The target was a transposase zinc-ribbon domain-containing protein, or possibly one domain of it. The site was a largely helical surface with adjoining loops, and the binder was a 122-residue nanobody. All structures and outcomes here were computed, and none was tested by experiment.

Target sequence: MRPETLLAKFNLKGMNYQAIHQGGRSKFSVEEQLAMVGVSWKSSPIGFLVLFVETQDCRYSRQALEKEIQSEIATLTQNWRGQRSESAFAAMVDAAIEEATHPQGTICSSCGGSGLYKTSHRQMRKCTHCEEGRVLWRPESRYVAMCSRGFICSYPIFKRYNAILEELSQWLAAKRNAAMLTLMERIEREEETYALMN

Starting nanobody: QVQLQESGGGLVQAGGSLRLSCAVSGSTLSSYDMDWYRQAPGKQRELVASLMDDGEIYYADSVKGRFTITRDNAKNTVYLQMNSLKPEDTAVYYCHAFRITRRRGIEMSEYWGQGTQVTVSS

The predicted pose of the binder on its target:
């Protein structure tokens, strides 16, 4: 069972009733599928917020994620003594979410960002498609992303704010990866239990 | 403590040249982005040139081809060579140093000089 299918059905504030009733072919009931997400999400709530934005474009998850990123910016910039730009920080929130929700550009899709994959025999092997689960975005594409969101500046000024954006991107990727791996391990456990009972 | 001291400003006729100097004390300049800013009366301070810590150089469009930023690591000094000066180049010029360190989160250091007046007469 694909994690993305489960994530598309889960609604943090309530059941995604249409996705539940549309169902696909599965050896698990709808209730069992939703429980797999429900018990897993607490391990990395920020990571699951990223996954819900990515899979459902969920507005509640996006708003919650924006608040978490704003709080992390405040933590990262406690020792920032230079001029602060509210437009840079606002653009940075949106740019960080865009990067985090496009795994083909920042997270290796084969390993979910861990740099490892689990074999069918529960062994961990090094991913062959990436370096430690990451394919780095370039500063130039981030510059364009922030400019399009209202942060207009020369490239040297952008580079200074890009240090914060890079930390945000790494932080979100780690949270997303932890959430995805937890969900994948839960699915595998439930599938093993199903096979033993049937 | 890092200190920046500008020199080399003054009055010059249009078409003339000046070289501004920024002496850095209290740290090695090679670990910083070294910038020149200017502020004309009634205008916002603007970035004129940047010699970044990776060796990249930036010039504002209004000064490209006329201004050159360089450094002398032995003297711990940054220069702005200003050629073909125009009356619109009249401003207070500021030396600026900027650095980010990523050891425990993001730590940033920023230092400004006191400025040096450049006046270009027609």
């Amino acid at each position: 069972m694909r994690p993305e299918t489960l994530l598309a059905k889960f609604n943090l504030k309530g059941m995604n009733y249409q996705a539940i009733h549309q169902g696909g072919r599965s050896k698990f009931s709808v209730e069992e599928q939703l429980a797999m997400v429900g018990v897993s999400w607490k391990s990395s709530p920020i990571g699951f917020l990223v996954l819900f934005v990515e899979t459902q474009d969920c507005r509640y998850s996006r708003q919650a994620l924006e608040k978490e990123i704003q709080s992390e910016i405040a933590t990262l910039t406690q020792n920032w003594r230079g001029q602060r730009s509210e437009s840079a920080f606002a653009a940075m929130v949106d740019a960080a979410i865009e990067e985090a929700t496009h795994p083909q550009g920042t997270i290796c899709s084969s390993c979910g960002g861990s740099g490892l994959y689990k074999t069918s025999h529960r062994q961990m092997r090094k991913c062959t498609h990436c370096e430690e689960g990451r394919v780095l975005w370039r500063p130039e594409s981030r510059y364009v992303a922030m400019c399009s969101r209202g942060f207009i500046c020369s490239y040297p000024i952008f580079k200074r704010y890009n240090a914060i954006l890079e930390e945000l991107s790494q932080w979100l990727a780690a949270k997303r990866n932890a959430a995805m791996l937890t969900l994948m391990e839960r699915i595998e456990r439930e599938e093993e239990t199903y096979a033993l009972m049937n | 403590q890092v200190q920046l001291q500008e020199s080399g400003g003054g009055l010059v006729q249009a078409g003339g040249s000046l070289r501004l100097s920024c002496a850095v004390s209290g740290s090695t300049l090679s670990s910083y982005d070294m910038d020149w800013y200017r502020q004309a009366p009634g205008k916002q301070r603007e970035l004129v040139a940047s010699l970044m810590d990776d060796g990249e150089i930036y010039y504002a469009d209004s000064v490209k081809g006329r201004f050159t930023i360089t450094r002398d690591n032995a003297k711990n000094t940054v220069y702005l060579q200003m050629n073909s000066l125009k009356p619109e180049d009249t401003a207070v010029y500021y030396c600026h140093a900027f650095r980010i360190t990523r050891r425990r989160g993001i730590e940033m250091s920023e230092y400004w000089g006191q400025g040096t007046q450049v006046t270009v007469s027609s």

Residues are numbered sequentially along each chain, not by an antibody scheme. Each variant was compared with the baseline, the best design up to that point.

The first variant was G105R, at a CDR3 glycine that only grazed the target's L76. The substitution was predicted to leave binding about the same, and it was not kept. The arginine brushed the target's T75, L76, Q78 and N79, probably too lightly to add much.

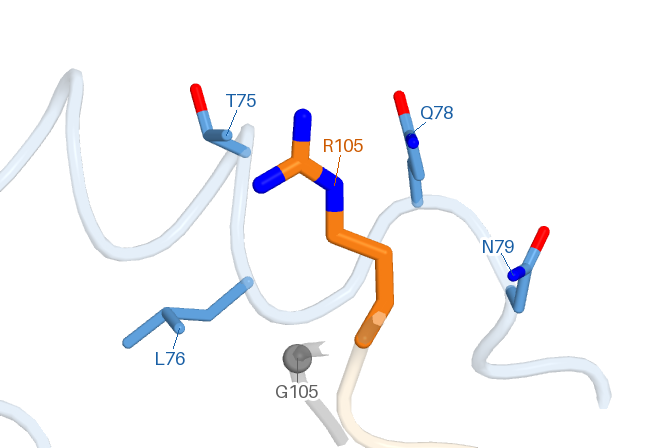
G105R beside the target's T75, L76, Q78 and N79, with the old side chain gray, the new one orange and target residues blue. Only one of the repeated predictions is pictured each time, with dashes for its possible hydrogen bonds; a bond that most other predictions lack is treated as absent in the text.

Y58R replaced a CDR2 tyrosine that rested against the target's S154 and P156. Its modeled effect was to reduce binding. The variant could not be placed reliably on the target. Aromatic rings stack well on proline, and a flexible, charged arginine was likely a poor stand-in.

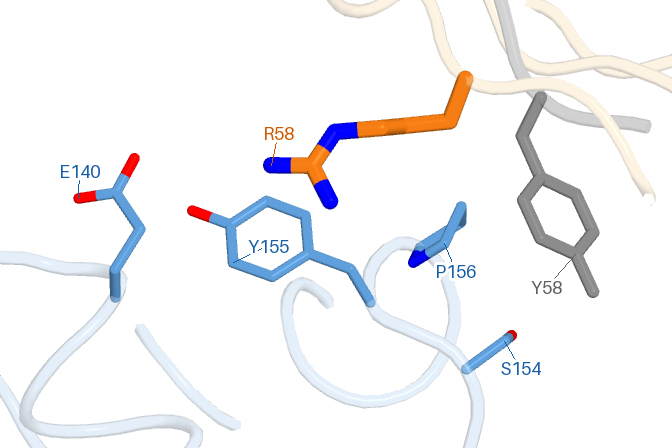
Y58R with the target's E140, S154, Y155 and P156.

F98R changed a CDR3 phenylalanine that lay against the target's R160. Following this substitution, predicted binding was far weaker, and no trustworthy pose emerged. Exchanging a ring for a positive charge beside another arginine plausibly turned packing into repulsion.

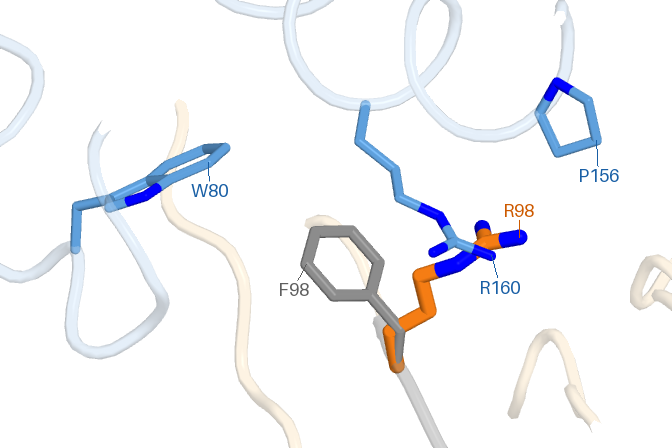
F98R, overlaid on the baseline pose, with the target's W80, P156 and R160.

M52W altered a CDR2 methionine in contact with the target's P156 and K159. The modeled complex suggested a much looser hold. The binder's position became uncertain, perhaps because a rigid indole could not fit where a slender chain had.

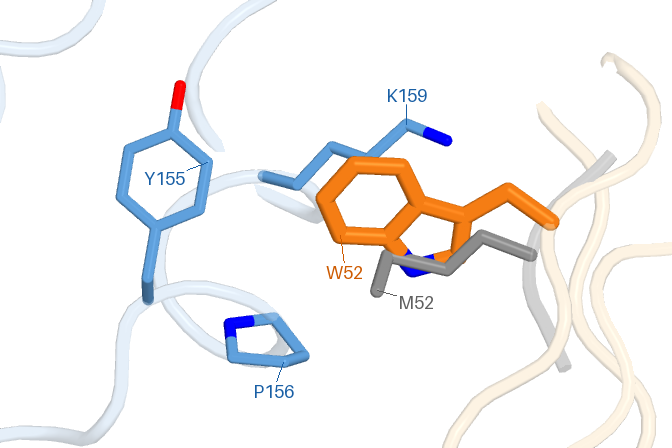
M52W with the target's Y155, P156 and K159.

I106E replaced a CDR3 isoleucine nestled among the target's W80, A163, I164 and E167. Predicted affinity fell far below the baseline, and the model settled on no dependable arrangement. A carboxylate would probably be costly to bury in this mostly nonpolar patch, especially beside E167.

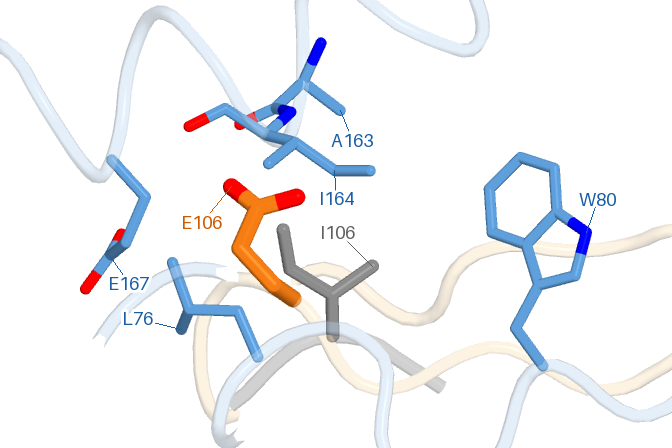
I106E with the target's L76, W80, A163, I164 and E167.

D54K reversed the charge of a CDR2 aspartate that formed a salt bridge with the target's K159. With it, the target was expected to be held about equally tightly, so the baseline stood. The lysine found no lasting partner and some contacts elsewhere lapsed, which suggested that this bridge was dispensable.

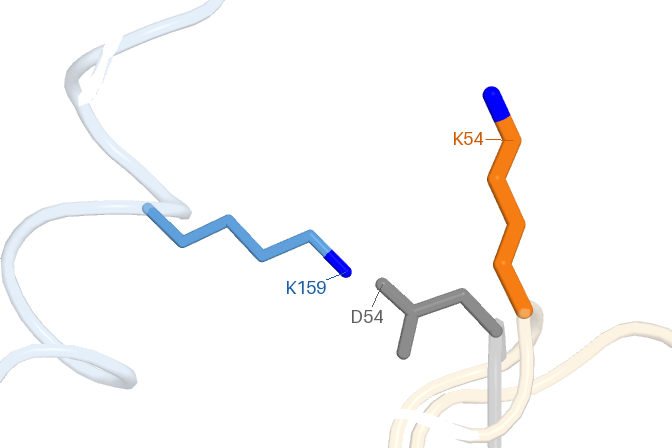
D54K with the target's K159.

Y58W returned to the binder's tyrosine on the target's S154 and P156. This substitution improved predicted binding and entered the baseline. Tryptophan touched the same residues, and its broader ring likely covered them better. The gain came although the binder's D33 and I100 lost contact with the target's R160.

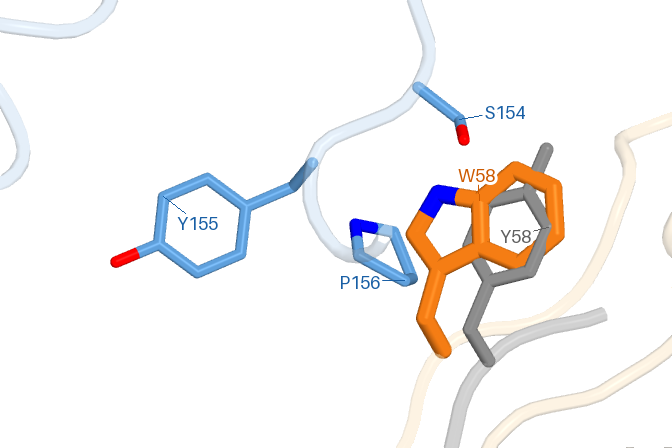
Y58W with the target's S154, Y155 and P156.

M52Q changed the binder's methionine, which now touched the target's Y155 as well as P156 and K159. It did essentially nothing to modeled binding and was set aside. Glutamine stayed against P156 and hydrogen-bonded to K159, while the binder's D33 switched its salt bridge from K159 to R160. Taken with M52W, this suggested that shape mattered more here than polarity.

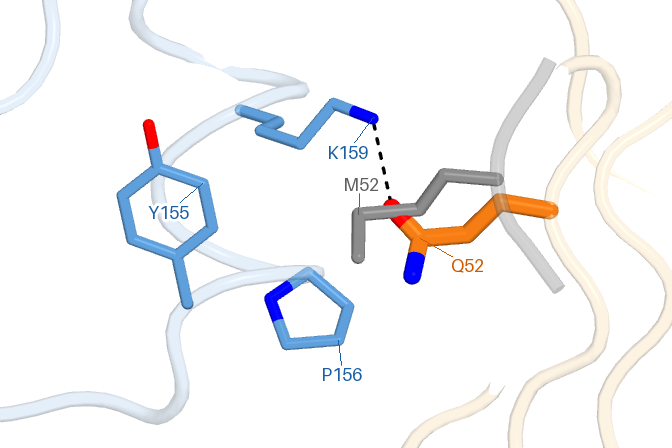
M52Q with the target's Y155, P156 and K159.

E56H replaced a CDR2 glutamate that scarcely reached the target's Y155. Afterward the binder was predicted to bind more strongly, and the histidine was carried forward. It packed against Y155, and the binder's D33 gained packing on the target's K159. A ring probably suited the tyrosine surface better than a carboxylate had.

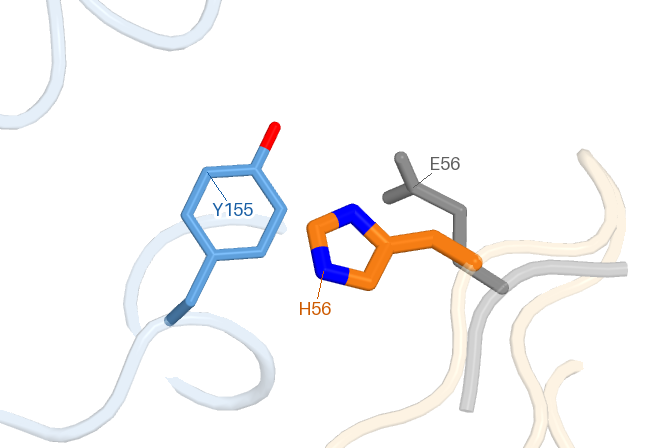
E56H with the target's Y155.

D35F replaced a CDR1 aspartate that was salt-bridged to the target's R160. The model suggested that this loosened binding. Phenylalanine only skimmed the target's P156 and R160. New hydrogen bonds, from the binder's H96 to R160 and from its E107 to the target's N79, apparently did not make up for the lost charge pair.

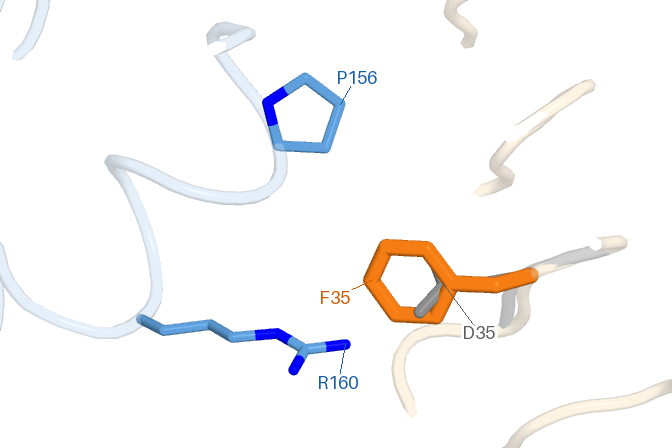
D35F with the target's P156 and R160.

W58F shrank the binder's ring on the target's S154 and P156. Predicted affinity was diminished, so tryptophan stayed. Phenylalanine kept the same partners, leaving the contacts alone unable to explain the drop. Still, a preference for a broad aromatic face fitted all the residues tried at this position.

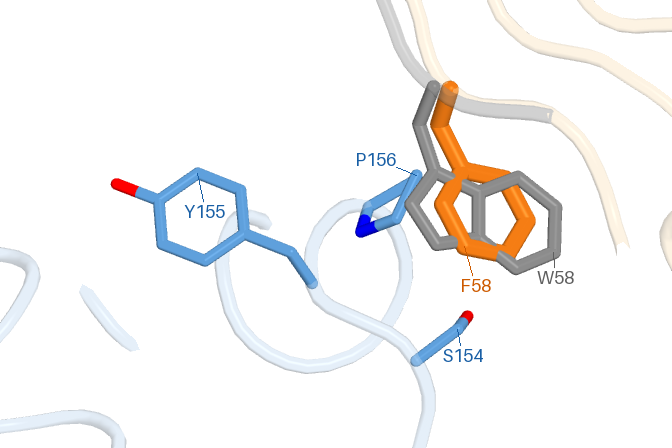
W58F with the target's S154, Y155 and P156.

I100T changed a CDR3 isoleucine lying on the target's W80 and A163. With this substitution the target was expected to be held more tightly, and it joined the baseline. Threonine kept both partners. The binder's F98 now also reached W80, and its R102 moved from the target's A163 and E166 to E167. The smaller side chain may have let its neighbors settle more closely.

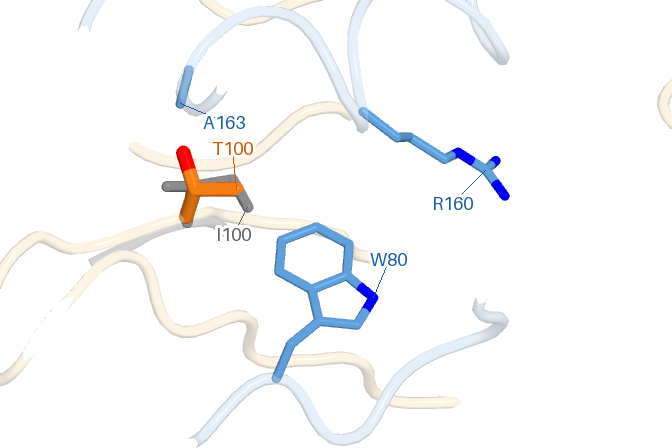
I100T with the target's W80, R160 and A163.

D33E lengthened a CDR1 aspartate that both packed against the target's K159 and formed a salt bridge with it. This worsened predicted binding greatly. Glutamate made only glancing contact with K159, and the binder's F98 and M108 lost their contacts with the target's W80 and R81, respectively. Since the charge was unchanged, the extra methylene had probably spoiled a close fit.

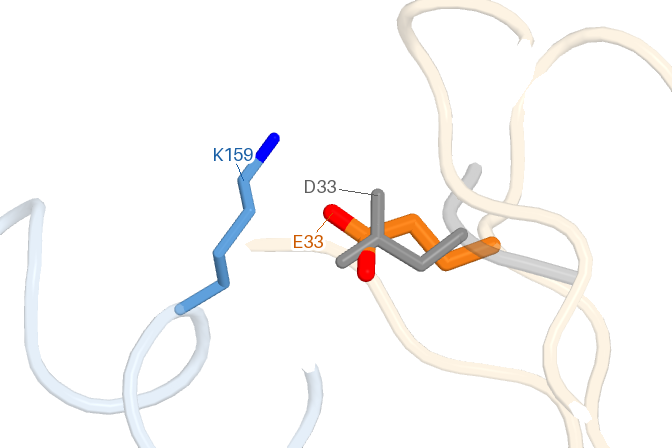
D33E with the target's K159.

F98Y added a hydroxyl to the binder's ring, which by now lay against the target's W80 and R160. Modeled binding hardly moved, and phenylalanine was retained. Tyrosine stayed on R160, but both it and the binder's T100 lost W80, while the binder's R102 regained its salt bridge to the target's E166. Alongside F98R, this suggested that an uncharged ring against R160 was the important feature.

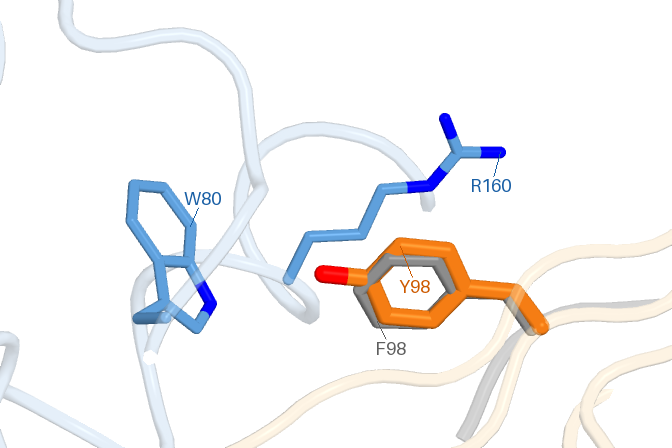
F98Y with the target's W80 and R160.

S50R enlarged a CDR2 serine that sat against the target's P156. Following the substitution, binding was predicted to be much weaker, with no reliable placement of the binder. Arginine was likely too long for this spot, and it would have brought positive charge near the target's R160.

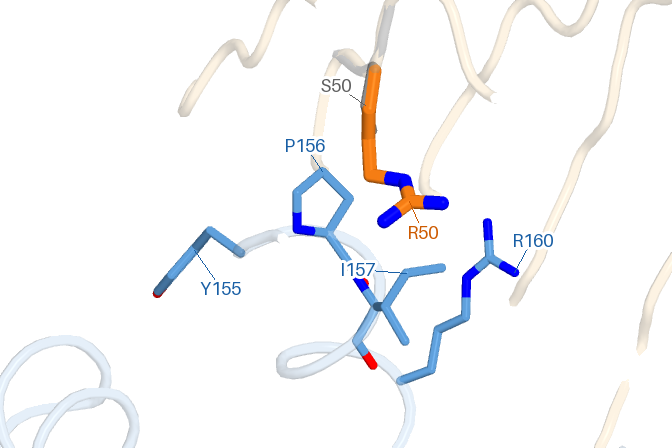
S50R, overlaid on the baseline pose, with the target's Y155, P156, I157 and R160.

The best design overall carried E56H, Y58W and I100T. It was predicted to bind far better than the starting nanobody, though its modeled interface was only moderately certain.

Final nanobody: QVQLQESGGGLVQAGGSLRLSCAVSGSTLSSYDMDWYRQAPGKQRELVASLMDDGHIWYADSVKGRFTITRDNAKNTVYLQMNSLKPEDTAVYYCHAFRTTRRRGIEMSEYWGQGTQVTVSS

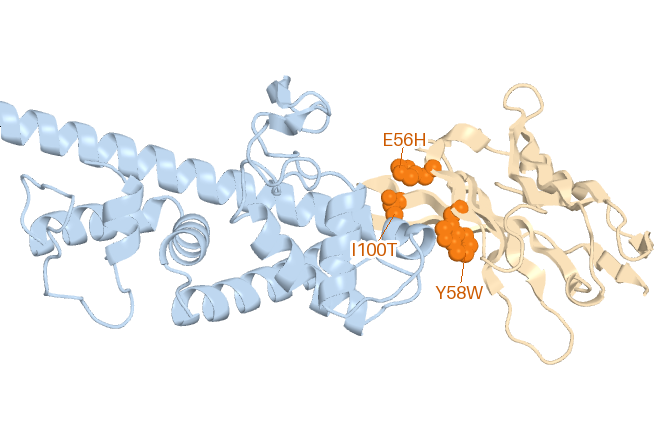
The whole final complex, with the target pale blue, the binder pale orange and the side chains that differ from the start as orange spheres.

Around the target's S154, Y155 and P156, the predictions favored rings: tryptophan at binder position 58 and histidine at 56, which in the final model also hydrogen-bonded to the target's E140. Next to these, they favored a small residue at 50 and a slender one at 52. Facing the target's K159 and R160, they favored aspartates at binder positions 33 and 35 and an aromatic ring at 98. On the target's patch around W80 and A163, they favored a nonpolar residue at binder position 106 and a compact threonine at 100, while positions 54 and 105 tolerated the changes tried. The predictions argued against arginine at binder positions 50, 58 or 98, tryptophan at 52, a buried acid at 106, loss of the acid at 35, and even a slightly longer acid at 33.